# Redesigning a minibinder against an Rrf2 family regulator

The target is an Rrf2 family transcriptional regulator from a Bdellovibrionales bacterium.

Target sequence: MLSSASKYSLIILRYLANSDLDSYHTVSEIAEVTNTPASYLSKLVIKLSRAGVIQSKRGARGGIRLNPDAHNRTLFELCELMKDPVVRRECILREQPCTPINPCEYHGGCAEIEAIRGNLLRFLKESRIDDLKGNNS

Starting binder sequence: GMDFLDKLREVDKKYLRQIADVLYKFLKKTKNIKLKIRIVERLLEIAKENDDDEKYKKYKKIYEKLKKKYKKQKQ

The two are predicted to dock like this:
Amino acid sequence: MLSSASKYSLIILRYLANSDLDSYHTVSEIAEVTNTPASYLSKLVIKLSRAGVIQSKRGARGGIRLNPDAHNRTLFELCELMKDPVVRRECILREQPCTPINPCEYHGGCAEIEAIRGNLLRFLKESRIDDLKGNNS
Amino acid sequence: GMDFLDKLREVDKKYLRQIADVLYKFLKKTKNIKLKIRIVERLLEIAKENDDDEKYKKYKKIYEKLKKKYKKQKQ
């Protein structure tokens, strides 16, 4: 399942992708329109800005906008940036170290789980920030 | 513009249903009560994430039964 950080990041980026790409949009504007807590949005903005996904600007005409170079970034890369468990290799049962030398009792099911996870990962790797634009994008 | 995020939600829900189906098969196969409890905990999380109240009630019932059984073994 996608984490809250990944879900809110996608909502923010969808808003920016469907807005005037050359203008800066304030955190307050985005928080209100997306129904996102402003304090949480500010934390995500820091991560997105440091990774070059968005640009920020201070002042009266300031805010955030999509970095022009970000359009080809994948949703998989976004999940990695947000340290989403969906892109990590975690044991589905969580409490058991599982190695090739010391497999758990559930070992026979792991291949099927990994195949299912592989389908989701493929979707994320094939999806880009540019795909967040309009219905016909 | 919201069609893509709706697609992503449907992809995530399908992924979670497929995971739950595999976990449920193993729940019925294993005899290890501690392992059964771990599996049902994951099934409860998935049912909650997918807003599946019927599955949640079902798994909660199984969870409570397993917890009682496990408690008796530890006595």

All structures and binding effects described here, however plausible, are computed predictions rather than measurements.

## Design 1: I39Y, E49D

The complex between the target and the I39Y/E49D variant is predicted to be weaker than the starting complex. In the binder's second helix, Y39 simply preserves the contact with target L93. D49 still touches target M1 but loses the salt bridge to target K7, probably because aspartate has a shorter reach.

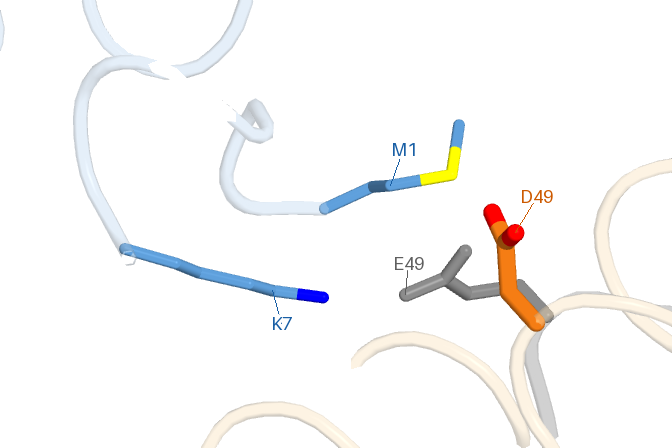
E49D beside target M1 and K7, with the old side chain gray, the new one orange and target residues blue. Only one of the repeated predictions is pictured each time, with dashes for its possible hydrogen bonds; the discussion ignores those that don't recur across predictions.

## Design 2: G1D, L5M, L23A

In terms of predicted binding, G1D/L5M/L23A is a step backward from the starting design. In the binder's first helix, L5 lies against target L10, I11, R14 and L132, whereas methionine retains only R14. A23 gives up target Y106, and D1 finds no lasting partner. Reduced hydrophobic packing is a likely cause.

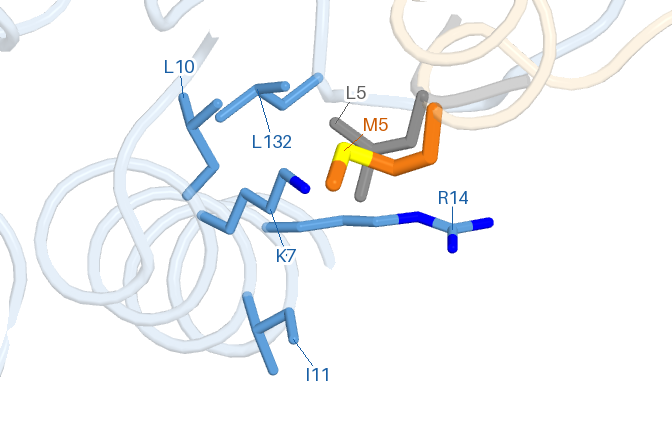
L5M with target L10, I11, R14 and L132.

## Design 3: L5N, Q18M, R38I

Relative to the starting design, L5N/Q18M/R38I is expected to make a poorer binder. M18 keeps target I116 and I38 settles against target L93, but polar N5 touches only target R14. Both replacements of L5 abandon the same nonpolar patch, suggesting that leucine's branched shape suits it.

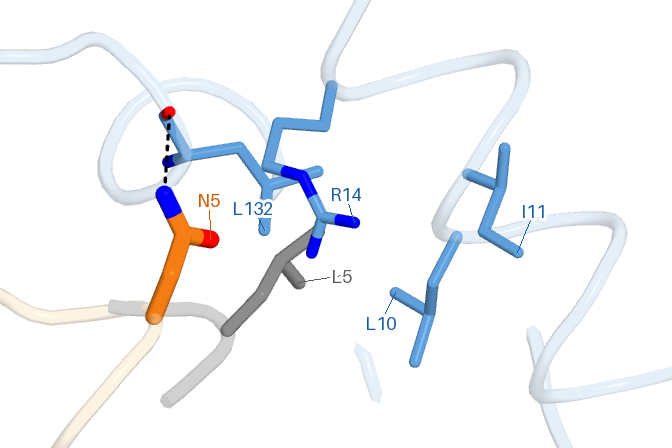
L5N with target L10, I11, R14 and L132.

## Design 4: V11A, R42V

The V11A/R42V variant is predicted to bind less tightly than the starting design. Alanine is too short to keep V11's contact with target F123. V42 escapes the like charge of target R94 and rests on target I92 and L93, but any relief is apparently insufficient.

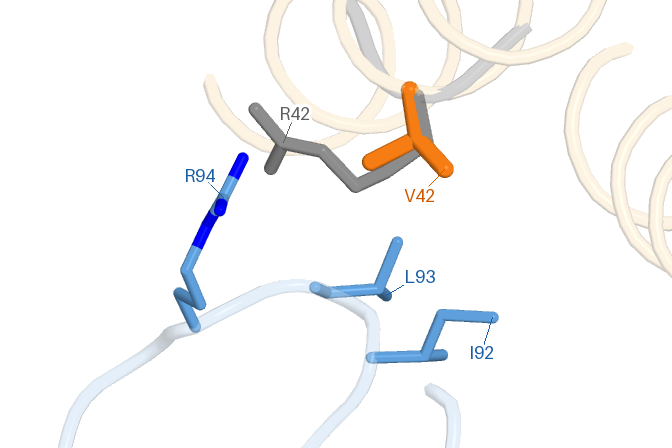
R42V beside target I92, L93 and R94.

## Design 5: F4N, E49I

For modelled binding, F4N/E49I is a step down from the starting design. The F4 ring spans target L75, F123, S127, D131 and L132; the smaller asparagine reaches only D131. Uncharged I49 keeps target M1 but cannot pair with target K7. Either loss could contribute.

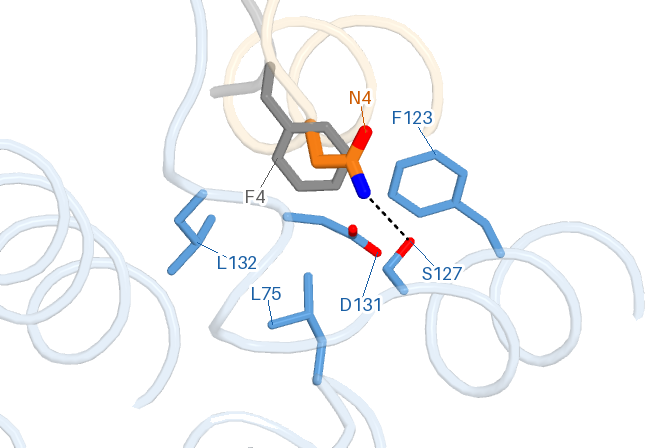
F4N with target L75, F123, S127, D131 and L132.

## Design 6: Y15M, F26N

Compared with the starting design, Y15M/F26N yields a poorer predicted binder. Yet M15 still meets target I116, R117 and L120, and N26 still meets target Y106. Both changes remove a broad aromatic surface, but the contacts alone do not explain the decline.

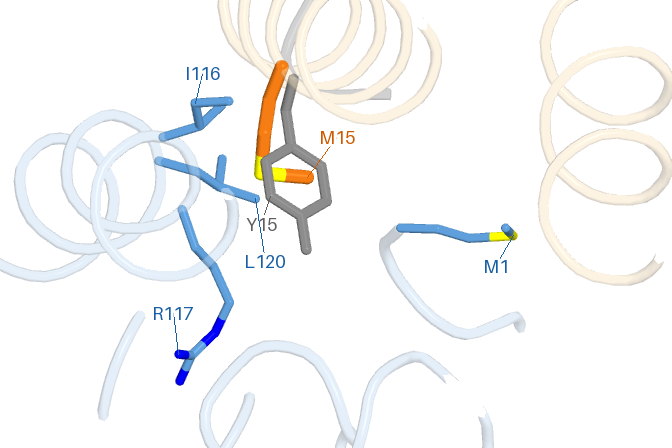
Y15M with target I116, R117 and L120.

## Design 7: L23Y, F26M

The L23Y/F26M complex is computed to be about as tight as the starting one. Y23 leaves target Y106 for I92 and I113 and hydrogen-bonds to target E90, while M26 touches target Y106 and G109. Elsewhere, binder E45 loses its salt bridge to target R94, so gains and losses may cancel. Neither change is kept.

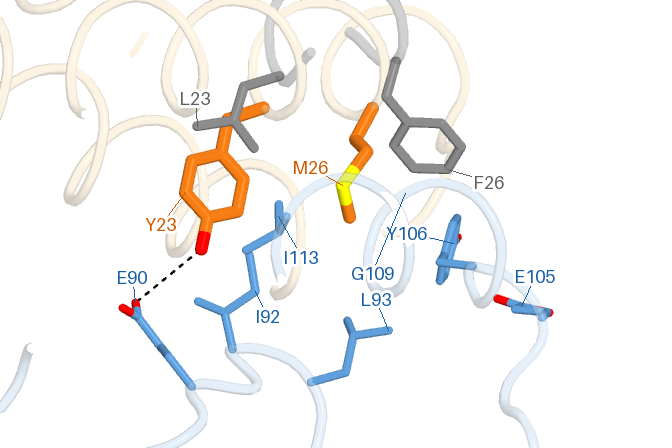
L23Y and F26M among target E90, I92, Y106, G109 and I113.

## Design 8: F4M, D12E, F26M

In predicted binding, F4M/D12E/F26M is neither a gain nor a loss against the starting design. M4 retains all the ring's partners except target L75, and M26 keeps target Y106. Where D12 only grazes the target, the longer E12 lies against target M1 and L2, hydrogen-bonds to the L2 backbone and pairs with target K7. These additions bring no net benefit, and the starting design remains the best design so far.

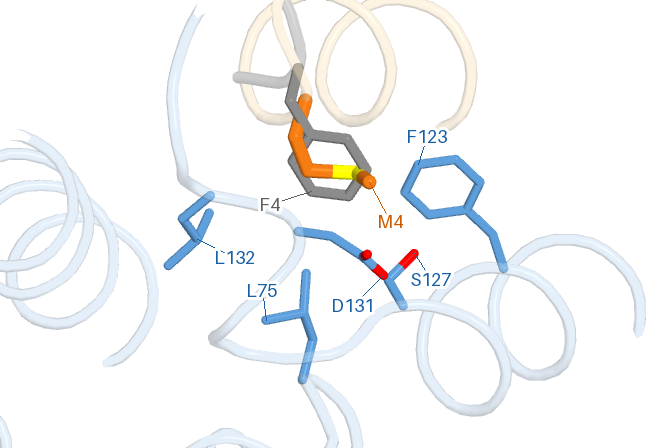
F4M with target L75, F123, S127, D131 and L132.

## Design 9: F4E, D12Y, F26M

Relative to the starting design, F4E/D12Y/F26M makes a better predicted binder. E4 gives up target L75 but keeps F123, S127, D131 and L132, adding a hydrogen bond to S127 despite the nearby negative charge of D131. Y12 covers target M1 and L2 and hydrogen-bonds to the L2 backbone. M26 stays against target Y106 and adds a hydrogen bond through its own backbone.

F26M also appears in designs 7 and 8 without a gain, which points toward positions 4 and 12 but does not separate them. All three changes are carried forward as the best design so far.

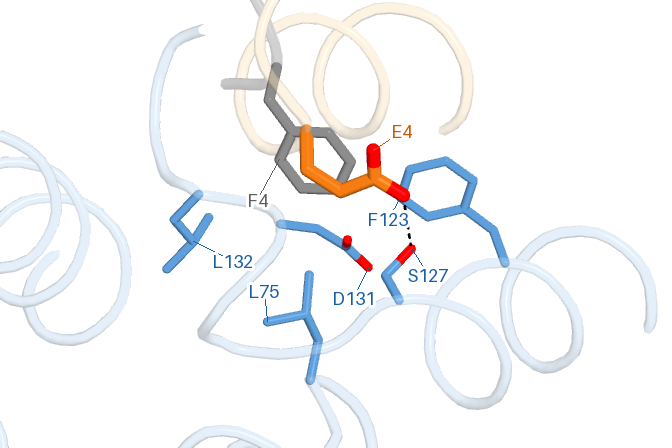
F4E with target L75, F123, S127, D131 and L132.

## Design 10: L8A, I39N, E49P

The L8A/I39N/E49P variant is predicted to bind less tightly than the best design so far. A8 keeps target F123 but no longer reaches L124. P49 loses target M1 and K7, and proline may also distort the helix. N39 gains a hydrogen bond to target Y106, apparently too little to compensate.

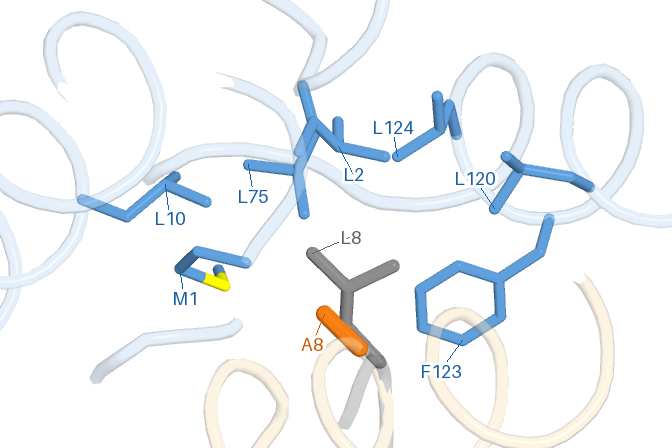
L8A with target L2, F123 and L124.

## Design 11: V11K, Y15W, R38L

In terms of predicted binding, V11K/Y15W/R38L is a large step backward from the best design so far. K11 keeps target F123 but loses L120, and placing a charge on this nonpolar surface is probably costly. L38 forfeits a salt bridge to target E95. W15 retains tyrosine's partners and adds a hydrogen bond to the backbone of target I116, so its contacts show no obvious defect.

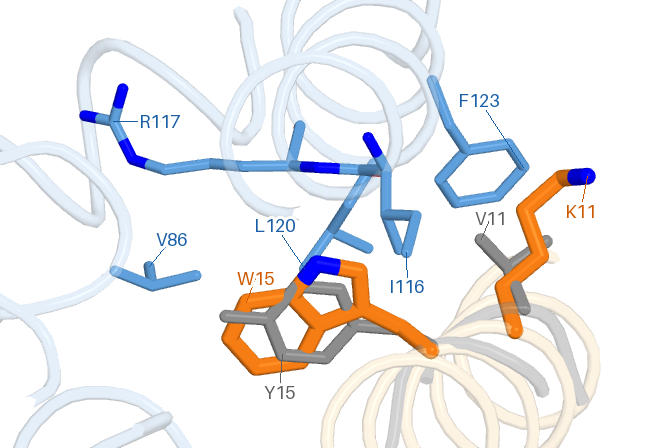
V11K and Y15W with target I116, R117, L120 and F123.

## Design 12: V22R, L23F, R42Y

Against the best design so far, V22R/L23F/R42Y is expected to make a poorer binder. R22 adds a salt bridge to target E112, F23 fills in against target I92, L93 and I113, and Y42 leaves target R94 and hydrogen-bonds to the I92 backbone. These contacts look favorable and do not account for the result.

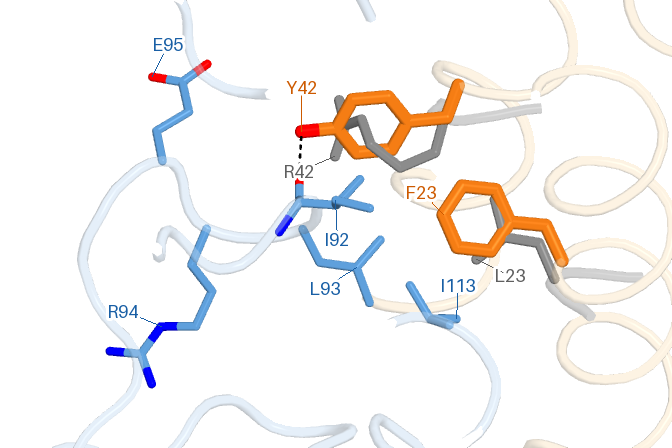
L23F and R42Y with target I92, L93, R94 and I113.

## Design 13: Y12M, M26L, L35K

The Y12M/M26L/L35K complex is modelled as weaker than that of the best design so far. M12 touches target M1, L2 and L120 but cannot replace tyrosine's hydrogen bond. L26 stays on target Y106 without the backbone hydrogen bond, and K35 trades Y106 for a salt bridge to target E105. The new charge pair seems not to repay these losses.

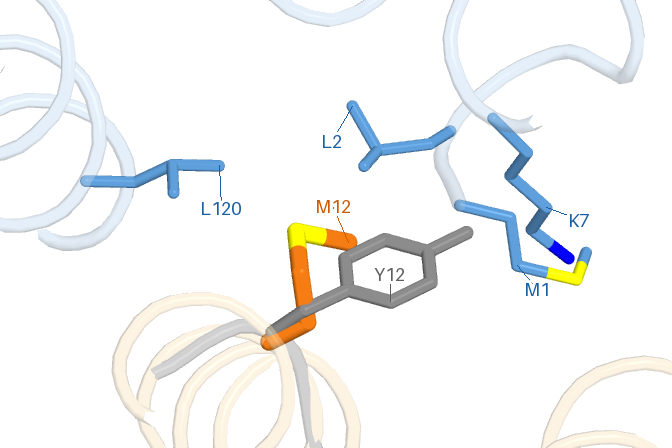
Y12M with target M1, L2 and L120.

## Design 14: I19Q, E49D

For computed binding, I19Q/E49D falls far behind the best design so far. Q19 keeps target I92 and I113 but loses I116, and its long polar side chain may sit poorly among these isoleucines. D49 again lacks the salt bridge to target K7, so the drop cannot be assigned to position 19 alone.

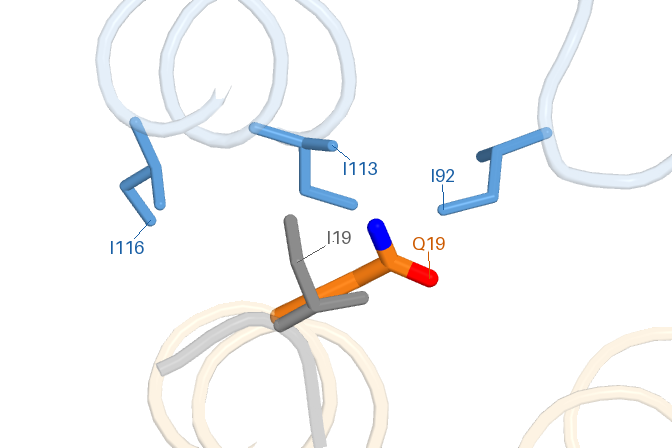
I19Q with target I92, I113 and I116.

## Design 15: L35I, I46L, E49P

Relative to the best design so far, L35I/I46L/E49P gives a poorer predicted binder. I35 keeps target Y106 but loses E105, and position 46 makes no lasting target contact with either side chain. P49 again gives up target M1 and K7, a plausible cause shared with design 10.

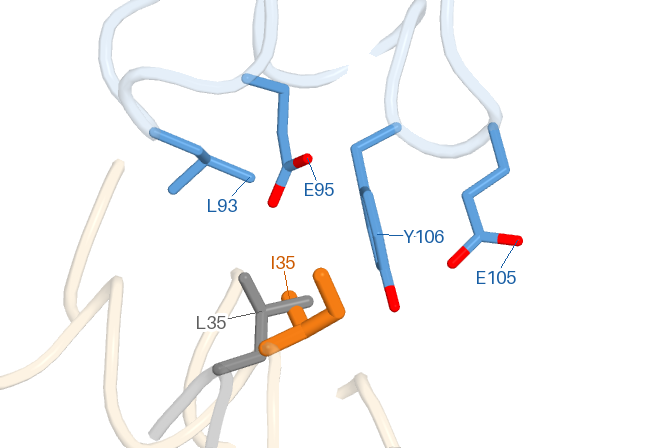
L35I with target E105 and Y106.

## Design 16: G1S, Y12F, M26Q

The G1S/Y12F/M26Q variant is predicted to bind less tightly than the best design so far. F12 packs against target M1, L2 and L120 but, lacking a hydroxyl, loses the hydrogen bond to the L2 backbone. Q26 only skims target Y106, while S1 gains a hydrogen bond to target N135. With design 13, this suggests a role for the Y12 hydroxyl, although position 26 changes both times.

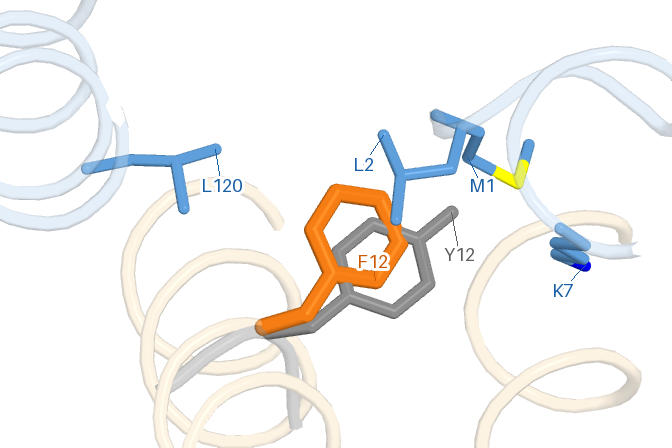
Y12F with target M1, L2 and L120.

## Design 17: I19T, L35H

In terms of predicted binding, I19T/L35H is an improvement over the best design so far, and both changes are kept. H35 leaves target E105, packs against L93 and Y106, and hydrogen-bonds to Y106, as its polar ring allows. T19 retains only target I113, while binder Y15 gains target V86 and binder L23 gains I113. Unlike glutamine, compact threonine may let its neighbors settle closer, or it may simply be tolerated alongside a helpful histidine.

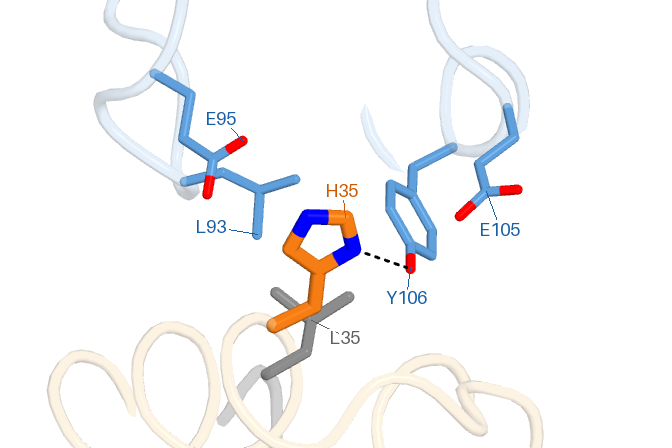
L35H with target L93, E105 and Y106.

## Design 18: M26V, R42Y

Compared with the best design so far, M26V/R42Y makes an equivalent predicted binder, and neither change is kept. V26 holds target I92 and Y106 but loses G109. Y42 exchanges arginine's salt bridge to target E90 for a hydrogen bond and removes the like charge beside target R94, plausibly an even trade.

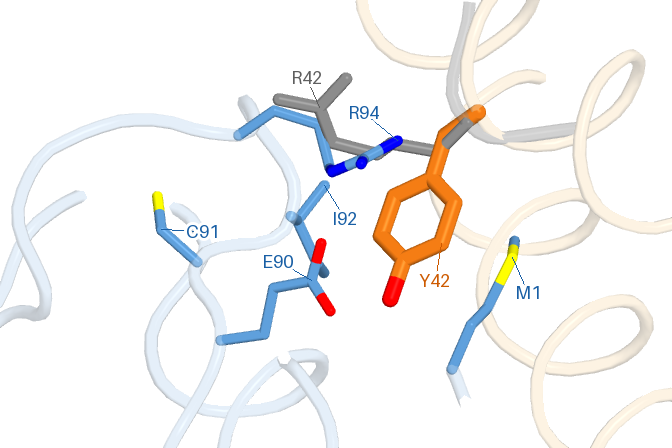
R42Y with target E90, I92 and R94.

## What this target wants from a binder

The best design overall is design 17, which carries F4E, D12Y, I19T, F26M and L35H and is predicted to bind far better than the start.

Final binder sequence: GMDELDKLREVYKKYLRQTADVLYKMLKKTKNIKHKIRIVERLLEIAKENDDDEKYKKYKKIYEKLKKKYKKQKQ

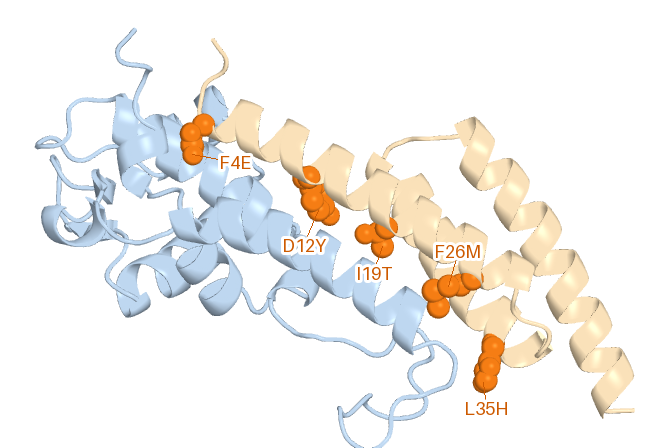
The final complex, with the target pale blue, the binder pale orange and the changed side chains as orange spheres.

Because every design combines changes, preferences at single positions are inferences. Along the binder's first helix, the predictions favor nonpolar packing: L5 against target L10 and I11, L8 and V11 against target F123, and aromatic Y15 against target I116 and L120. Position 4 appears to need enough length to span target F123 to L132. Position 19 accepts compact threonine, and position 26 accepts methionine or valine against target Y106.

The predictions also favor side chains that both pack and make a polar bond: E4 with target S127, Y12 with the backbone of target L2, and H35 with target Y106. E49 is worth keeping for its salt bridge to target K7, since every design that replaces it fares worse.

The changes to avoid, by these predictions, are alanine at 8 or 11, lysine at 11, glutamine at 19, polar amides at 4, 5 or 26, and proline at 49. An added salt bridge is not enough by itself: those made by E12, R22 and K35 all come without a predicted gain.